The target was the MmyB-like transcription regulator ligand binding domain-containing protein from Bifidobacterium.

Target sequence: MEFQPMIHPRIHRTHPDIDQQDILEVWRNALVSAPVINSQGSRKVWLTLGFDGQGRLMELASVNDDARLWMVFHAMTPPSRKTLREFLTRGRD

Starting nanobody, numbered sequentially: QVQLVESGGGLVQAGGSLRLSCAASGSTSSLVIMGWYRQAPGKERELVAAIVIRRGSTYYADSVKGRFTISRDNAKNTVYLQMNSLKPEDTAVYYCAAIDYVDSESYWGQGTQVTVSS

Computed backbone of the complex, before any changes:
């Protein structure tokens, strides 16, 4: 993505091994970025999967208040089993 | 269990090309990503390229962009790394890796040596 997101400072406080640069590398080089369907119809959350500069596979969760204003509020490495299954097994054969 | 077998390494002159292959066998239906890492003597292992098996999305390290191409033959459970315009800096042991969503395990091959002479 061309836009640089805002990164919630709680991520580093709760995950000291994940820096803002790690998150930005994943964001710039995403393998998959797709909305999470919420059955409650509330605010749209997006998941992004990619490798950081250290070669770790990482999942990011973000929200968009405006088409150009992104906030990454969650980062996790390795990605959850659910995320890997739901976002990496789908595709055209 | 998944087994990964690399082939295609060797000695090549700078500017030359090599094609690496990695064949996956065993319980392969839950593999989601395959890729290549490399490690040169005295250096940390680094990710070179990766591909999402079903979607075909790819990642390349900046050092290899435009020179290396990763591809997959889904019918053969095989991933290829086409390496063009090779440089002495590409000399390393290249490891195939795969990621499985079921047990969150990473699988690794034994490695194949690539040596690029000037």
């Amino acid at each position: 993505m061309e836009f640089q997101p805002m990164i919630h400072p709680r991520i580093h406080r709760t995950h000291p091994d994940i820096d803002q640069q790690d998150i930005l590398e994943v964001w710039r080089n995403a393998l998959v970025s797709a909305p999470v369907i919420n059955s409650q119809g509330s605010r749209k959350v997006w998941l992004t999967l990619g490798f950081d500069g250290q070669g770790r596979l990482m999942e990011l969760a973000s929200v968009n208040d405006d088409a150009r204003l992104w906030m990454v509020f969650h980062a996790m490495t390795p990605p959850s089993r659910k995320t890997l299954r739901e976002f990496l097994t789908r595709g055209r054969d | 269990q998944v087994q990964l077998v690399e082939s295609g390494g060797g000695l090549v002159q700078a500017g030359g090309s090599l094609r690496l292959s990695c064949a996956a066998s065993g319980s392969t239906s839950s593999l989601v990503i395959m890729g290549w890492y490399r490690q040169a003597p005295g250096k940390e292992r680094e990710l070179v390229a990766a591909i999402v098996i079903r979607r075909g999305s790819t990642y390349y390290a900046d050092s290899v962009k435009g020179r290396f191409t990763i591809s997959r033959d889904n019918a053969k459970n095989t991933v290829y790394l086409q390496m063009n315009s090779l440089k002495p800096e590409d000399t390393a042991v290249y490891y195939c890796a795969a990621i499985d969503y079921v047990d969150s395990e990473s699988y690794w091959g034994q490695g194949t040596q690539v040596t690029v002479s000037s």

All structures and binding effects were computed rather than measured.

## Mutant 1: Tyr101Val + Ser104Trp

In the binder's CDR3, Tyr101 lay against target Leu84, Arg85 and Thr89, while Ser104 only grazed target Arg81. The pair of changes was predicted to destabilize the complex, so the starting design remained the parent. Trp104 reached target Arg81 and Leu84, but Val101 kept only Leu84. Losing the ring's broad coverage may have cost more than the tryptophan added.

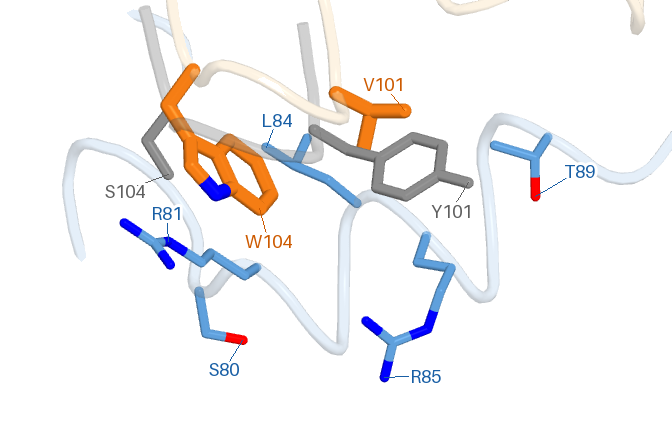
Tyr101Val + Ser104Trp (old side chains gray, new ones orange) beside target Arg81, Leu84, Arg85 and Thr89 (blue). In every panel, a dashed line is a polar contact in that particular model; the description keeps to bonds found in a majority of the models.

## Mutant 2: Arg54Ser + Ser106Trp

Arg54 in CDR2 touched target Thr89 and formed a salt bridge with target Asp93; Ser106 in CDR3 had no consistent contact. This mutant was superior by the score and became the parent. Ser54 hydrogen-bonded to the backbone of target Phe87, and Trp106 covered target Phe51 and Leu57, although three binder residues lost touch with target Leu88. Burying hydrophobic strand residues plausibly outweighed the lost salt bridge, but the two contributions were not separated here.

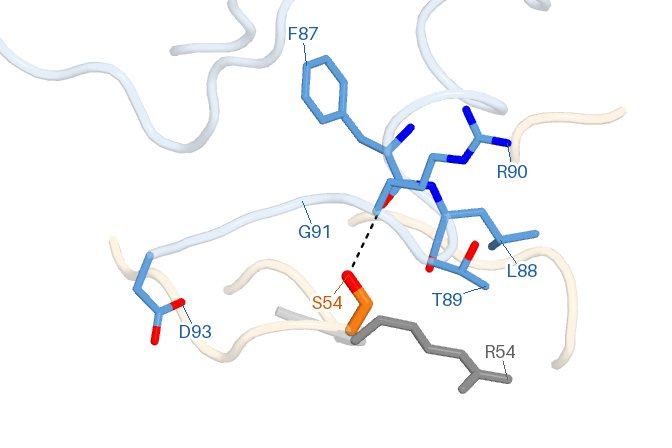
Arg54Ser with target Phe87, Thr89 and Asp93.

## Mutant 3: Asp100Phe

Asp100 in CDR3 made only marginal contact with target Leu84. Phenylalanine was predicted to be tolerated, without gain, and the parent was kept. The ring was just as peripheral, suggesting that hydrophobicity earns little without a surface to bury.

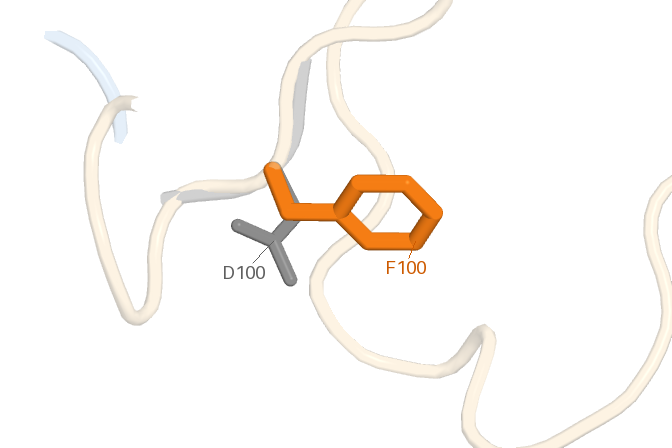
Asp100Phe, with no target residue near enough to draw.

## Mutant 4: Val32Trp

The binder's Val32, in CDR1, rested against target Leu84. Tryptophan was predicted to destabilize the complex severely and was rejected. It touched target Leu49, Leu57, Leu84 and Leu88, but binder Val52 and Ile99 each lost a contact, and Ser54 lost its hydrogen bond. The bulky ring probably displaced its neighbors from the target.

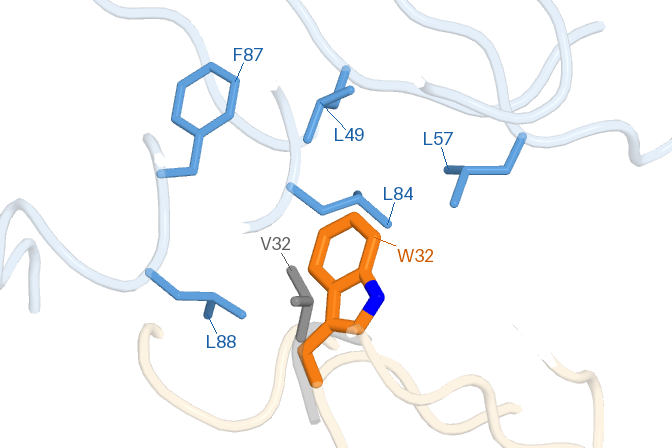
Val32Trp among target Leu49, Leu57, Leu84 and Leu88.

## Mutant 5: Ile33Val

Ile33 in CDR1 contacted target Leu57. Trimming it by one carbon was predicted to be advantageous, and this mutant became the parent. Val33 kept Leu57, while binder Val32, Ser54 and Arg55 gained target Phe87, Thr89 and Arg90, respectively. Binder Ile99 let go of Leu57. The smaller side chain may have let the loops settle against the target's helix.

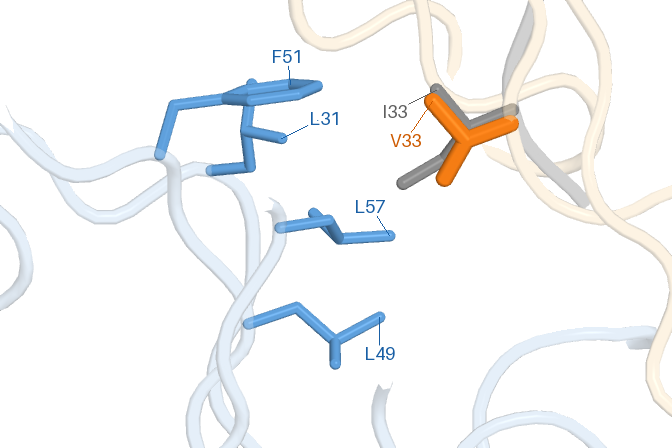
Ile33Val near target Leu31, Leu49, Phe51 and Leu57.

## Mutant 6: Leu31Ile

The binder's Leu31, in CDR1, just brushed target Leu88. The score hardly moved with isoleucine, so the parent stayed. The new residue was equally remote, and its different branching probably mattered little at the interface's edge.

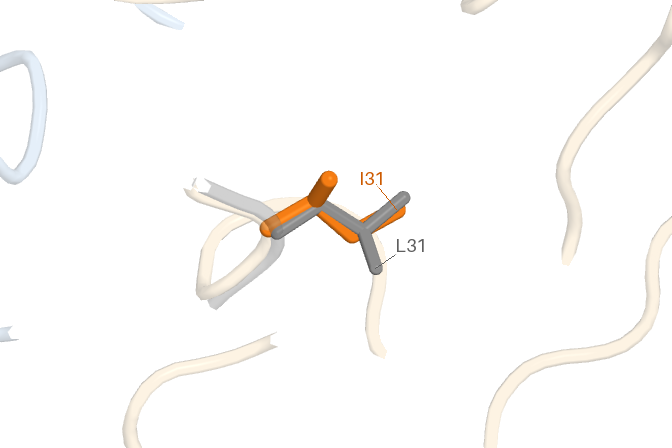
Leu31Ile, with no target residue within drawing range.

## Mutant 7: Val32Phe + Tyr101Gln

Binder Val32 touched target Leu84 and Phe87, and Tyr101 spanned target Leu84, Arg85 and Leu88. The combination was far inferior by the score and was dropped. Phe32 added target Leu49, and Gln101 kept tyrosine's partners while hydrogen-bonding to the Arg85 backbone. However, binder Val33 lost target Leu57 and Ser54 lost its hydrogen bond. The resemblance to Val32Trp suggested crowding, though removing the ring at 101 may also have contributed.

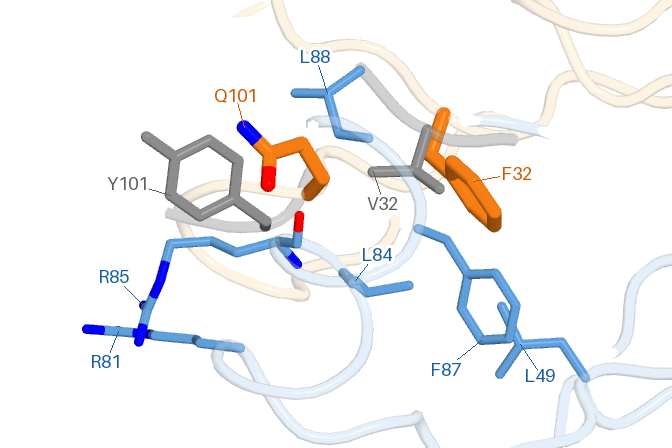
Val32Phe + Tyr101Gln with target Leu49, Leu84, Arg85, Phe87 and Leu88.

## Mutant 8: Ala50Arg

Ala50 in CDR2 sat against target Phe51. Arginine was predicted to be highly damaging, and the parent was retained. The mutant could not be placed reliably on the target, so its contacts were unknown. A long, charged side chain probably could not fit where a methyl group had met an aromatic ring.

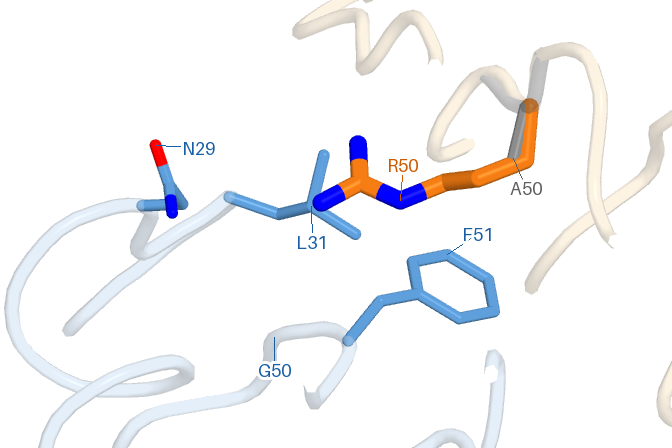
Ala50Arg, laid onto the parent's pose, near target Asn29, Leu31 and Phe51.

## Mutant 9: Tyr101Phe

Binder Tyr101 still covered target Leu84, Arg85 and Leu88. Removing its hydroxyl was predicted to be neutral, and tyrosine stayed. Phe101 kept all three partners, implying that the ring supplied the useful contact.

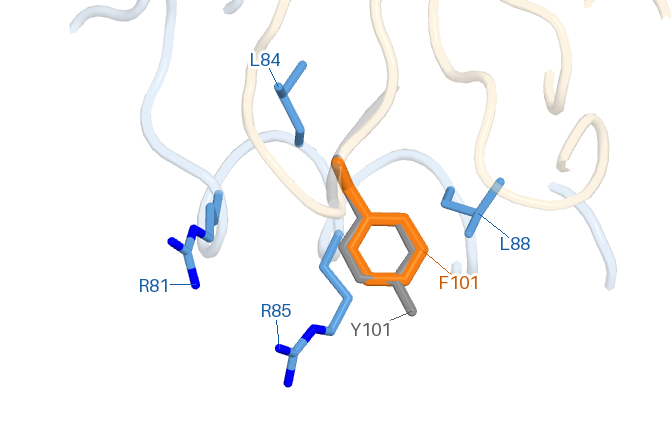
Tyr101Phe beside target Leu84, Arg85 and Leu88.

## Mutant 10: Val52Tyr + Ser104Glu

Val52 in CDR2 touched target Leu31 and Val32, while binder Ser104 hydrogen-bonded to the backbone of target Arg81. The mutant scored level with the parent and was not adopted. Glu104 formed a salt bridge with Arg81. Tyr52 added packing and a hydrogen bond to the backbone of target Phe87, but binder Val32 and Ser54 lost their contacts with that residue. Gains and losses may have cancelled.

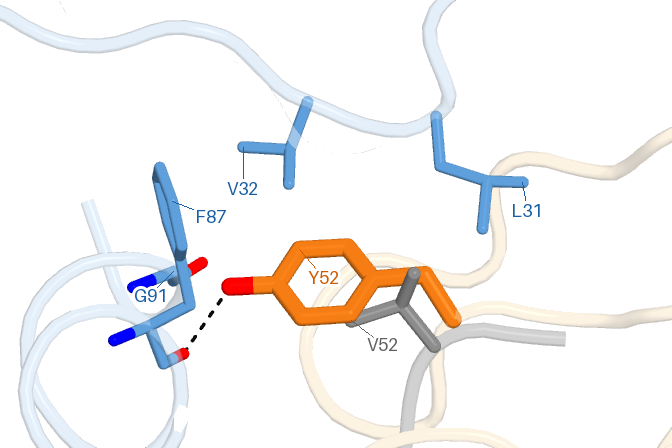
Val52Tyr with target Leu31, Val32, Phe87 and Gly91.

## Mutant 11: Ser104Thr

Binder Ser104 had its hydrogen bond to the target's Arg81 backbone. Threonine was predicted to be tolerated but no better, leaving the parent unchanged. It traded the bond for packing against target Arg81 and Leu84, apparently an even exchange.

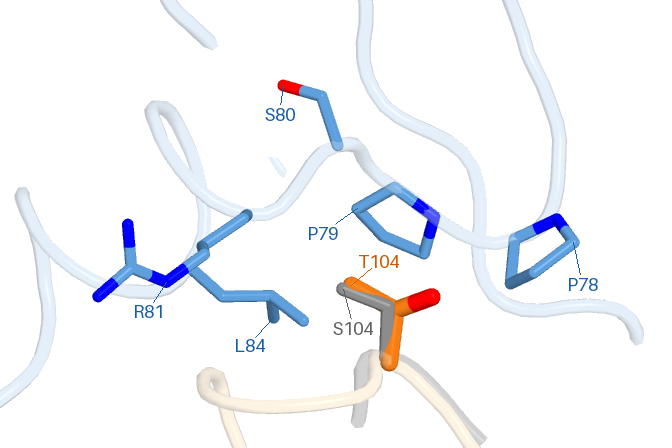
Ser104Thr near target Pro79, Arg81 and Leu84.

## Mutant 12: Ser104Gln + Trp106Asp

In CDR3, Ser104 bonded to target Arg81, and Trp106 lay over target Phe51 and Leu57. Together the changes were predicted to destabilize the complex strongly, and both were discarded. Gln104 touched Arg81 and hydrogen-bonded to the backbone of target Pro79, whereas Asp106 found no lasting partner. Uncovering the hydrophobic patch was the likelier cause, although this pair could not establish that.

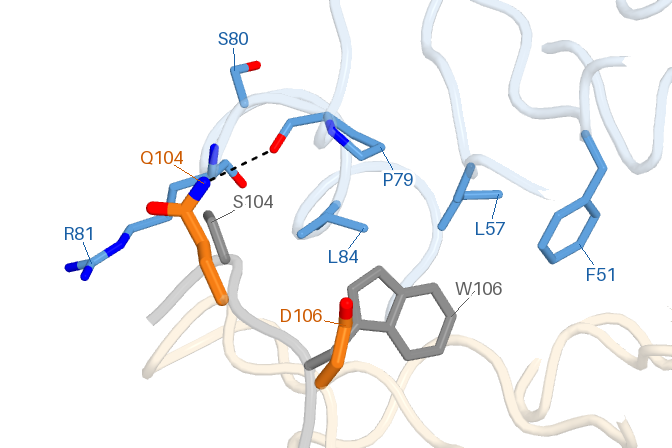
Ser104Gln + Trp106Asp with target Phe51, Leu57, Pro79 and Arg81.

## Mutant 13: Thr28Val + Val102Ile

Thr28 in CDR1 had no stable target contact, and Val102 in CDR3 only skimmed target Arg81. The score was essentially unchanged, and neither change was kept. Val28 remained unengaged. Ile102 hydrogen-bonded to Arg81 through its own backbone, an interaction that needs no particular side chain.

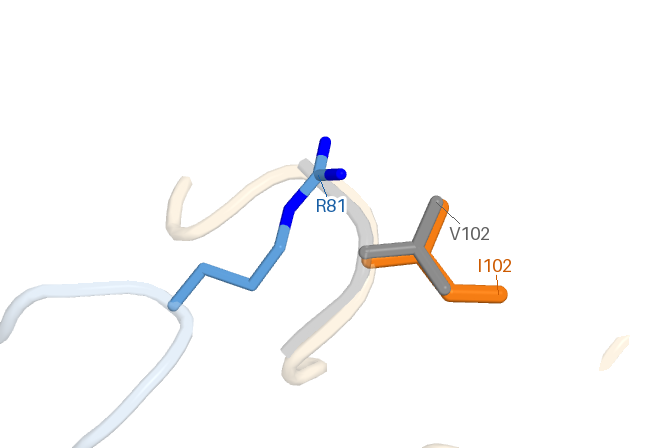
Val102Ile beside target Arg81.

## Mutant 14: Val52Leu + Arg55Tyr

In CDR2, Val52 contacted target Leu31 and Val32, and Arg55 contacted target Val32, Arg90 and Gly91. The pair was predicted to stabilize the complex and gave the next parent. Both new residues kept those partners, and Tyr55 added target Phe87. Binder Ser54 moved its hydrogen bond to the target's Leu88 backbone, and the backbone of binder Ser29 bonded to target Arg92. An uncharged ring plausibly suited Phe87 and the nearby arginines better than another positive charge, but neither change was tested alone.

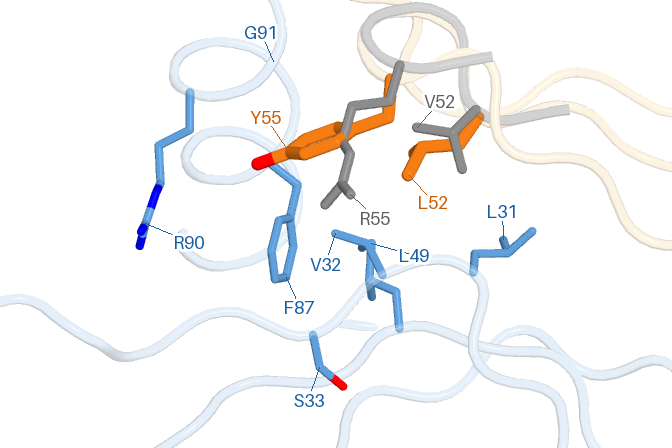
Val52Leu + Arg55Tyr with target Leu31, Val32, Phe87, Arg90 and Gly91.

## Mutant 15: Val33Asp + Ser57Tyr

Binder Val33 sat against target Phe51 and Leu57; Ser57 in CDR2 touched target Leu31 and hydrogen-bonded to its backbone. This mutant proved far inferior by the score and was set aside. No trustworthy binding arrangement emerged. Burying a charge against hydrophobic residues, replacing a small hydrogen-bonding residue with a ring, or both could have been responsible.

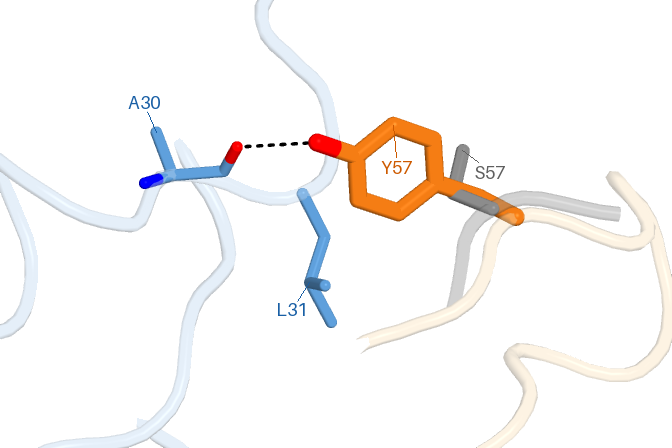
Ser57Tyr next to target Ala30 and Leu31.

## Mutant 16: Val102Ile

In the current parent, the backbone of binder Val102 hydrogen-bonded to target Arg81. Isoleucine alone was predicted to make no real difference and was not retained. It barely reached Arg81, so that bond, which came and went between models, seemed to count for little.

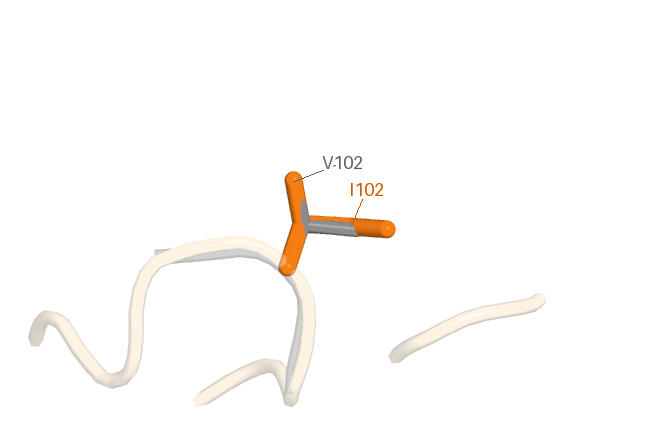
Val102Ile, with no target residue close enough to show.

## Mutant 17: Trp106Asp

Binder Trp106 still covered target Phe51 and Leu57. On its own, aspartate was predicted to be damaging, so tryptophan stayed. Asp106 made no persistent contact, and binder Val32 and Val33 lost target Leu88 and Leu57, respectively. Binder Ile99 shifted from target Leu84 to Leu57. This single change supported the idea that the large ring both shielded the patch and steadied neighboring contacts.

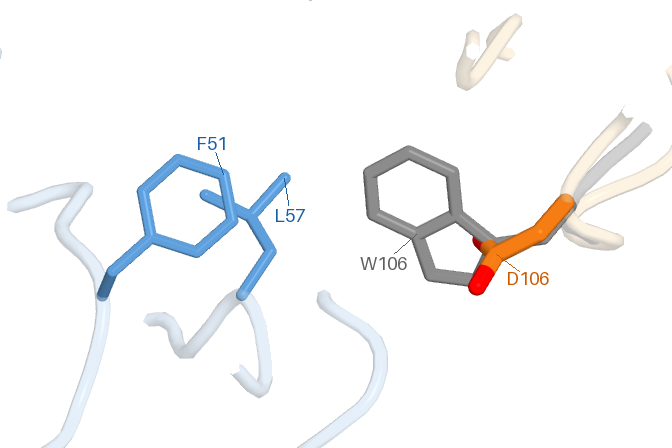
Trp106Asp with target Phe51 and Leu57.

## Mutant 18: Val32Ile

Binder Val32 now touched target Leu84 and Leu88. Isoleucine was inferior by the score and was rejected. It kept both leucines, but binder Ser54 switched its hydrogen bond from target Leu88 to Phe87, and Ser104 lost target Pro79 and Arg81. Even one extra carbon seemed to disturb the fit, consistent with the heavier penalties in the mutants carrying rings here.

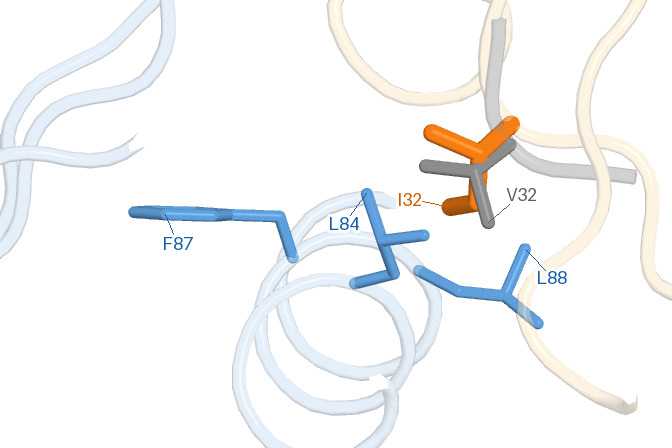
Val32Ile among target Leu84, Phe87 and Leu88.

## Mutant 19: Thr28Val + Ser104Ala

Binder Thr28 remained unengaged, while Ser104 touched target Arg81 and hydrogen-bonded to the backbone of target Pro79. The changes were predicted to be tolerated without benefit, and the parent stood. Val28 gained no partner, and Ala104 kept only the Arg81 contact, suggesting that the serine's hydrogen bond was dispensable.

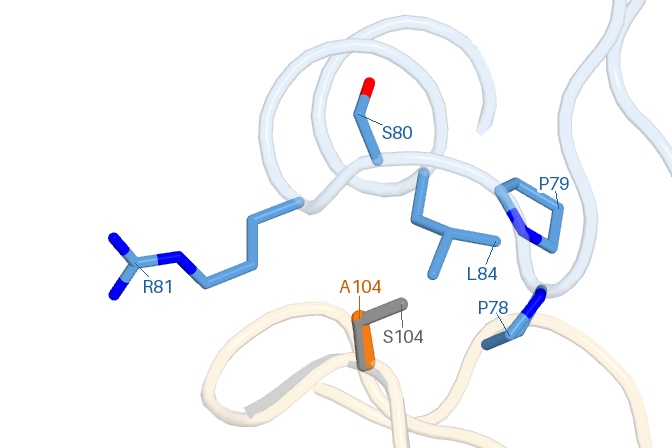
Ser104Ala near target Pro79, Ser80 and Arg81.

## The final design

Mutant 14 was the best overall and far superior to the start by the score, with a confidently modelled interface. It carried Ile33Val + Val52Leu + Arg54Ser + Arg55Tyr + Ser106Trp.

Final sequence: QVQLVESGGGLVQAGGSLRLSCAASGSTSSLVVMGWYRQAPGKERELVAAILISYGSTYYADSVKGRFTISRDNAKNTVYLQMNSLKPEDTAVYYCAAIDYVDSEWYWGQGTQVTVSS

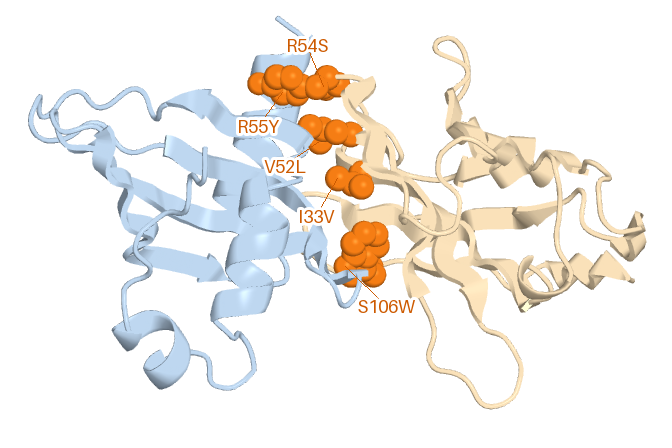
The final complex, with the target pale blue, the binder pale orange and the changed side chains as orange spheres.

The predictions favored close hydrophobic coverage of the target's strands and helix. Target Phe51 and Leu57 were best served by a large ring at binder position 106 and valine at 33, with binder Ala50 and framework Leu47 also against Phe51. Along the helix, the predictions favored valine at binder position 32 and an aromatic ring at 101 against target Leu84 and Leu88. In CDR2, the preferred combination placed leucine at 52 and tyrosine at 55 around target Leu31, Val32 and Phe87, with serines at 54 and 57 bonding to the target's backbone.

The predictions disfavored anything larger than valine at binder position 32, and charges at 50, 106 and possibly 33, which faced the hydrophobic patch. Changes at binder positions 28, 31, 100, 102 and 104 brought no predicted gain, and added contacts tended not to pay when neighboring residues lost theirs.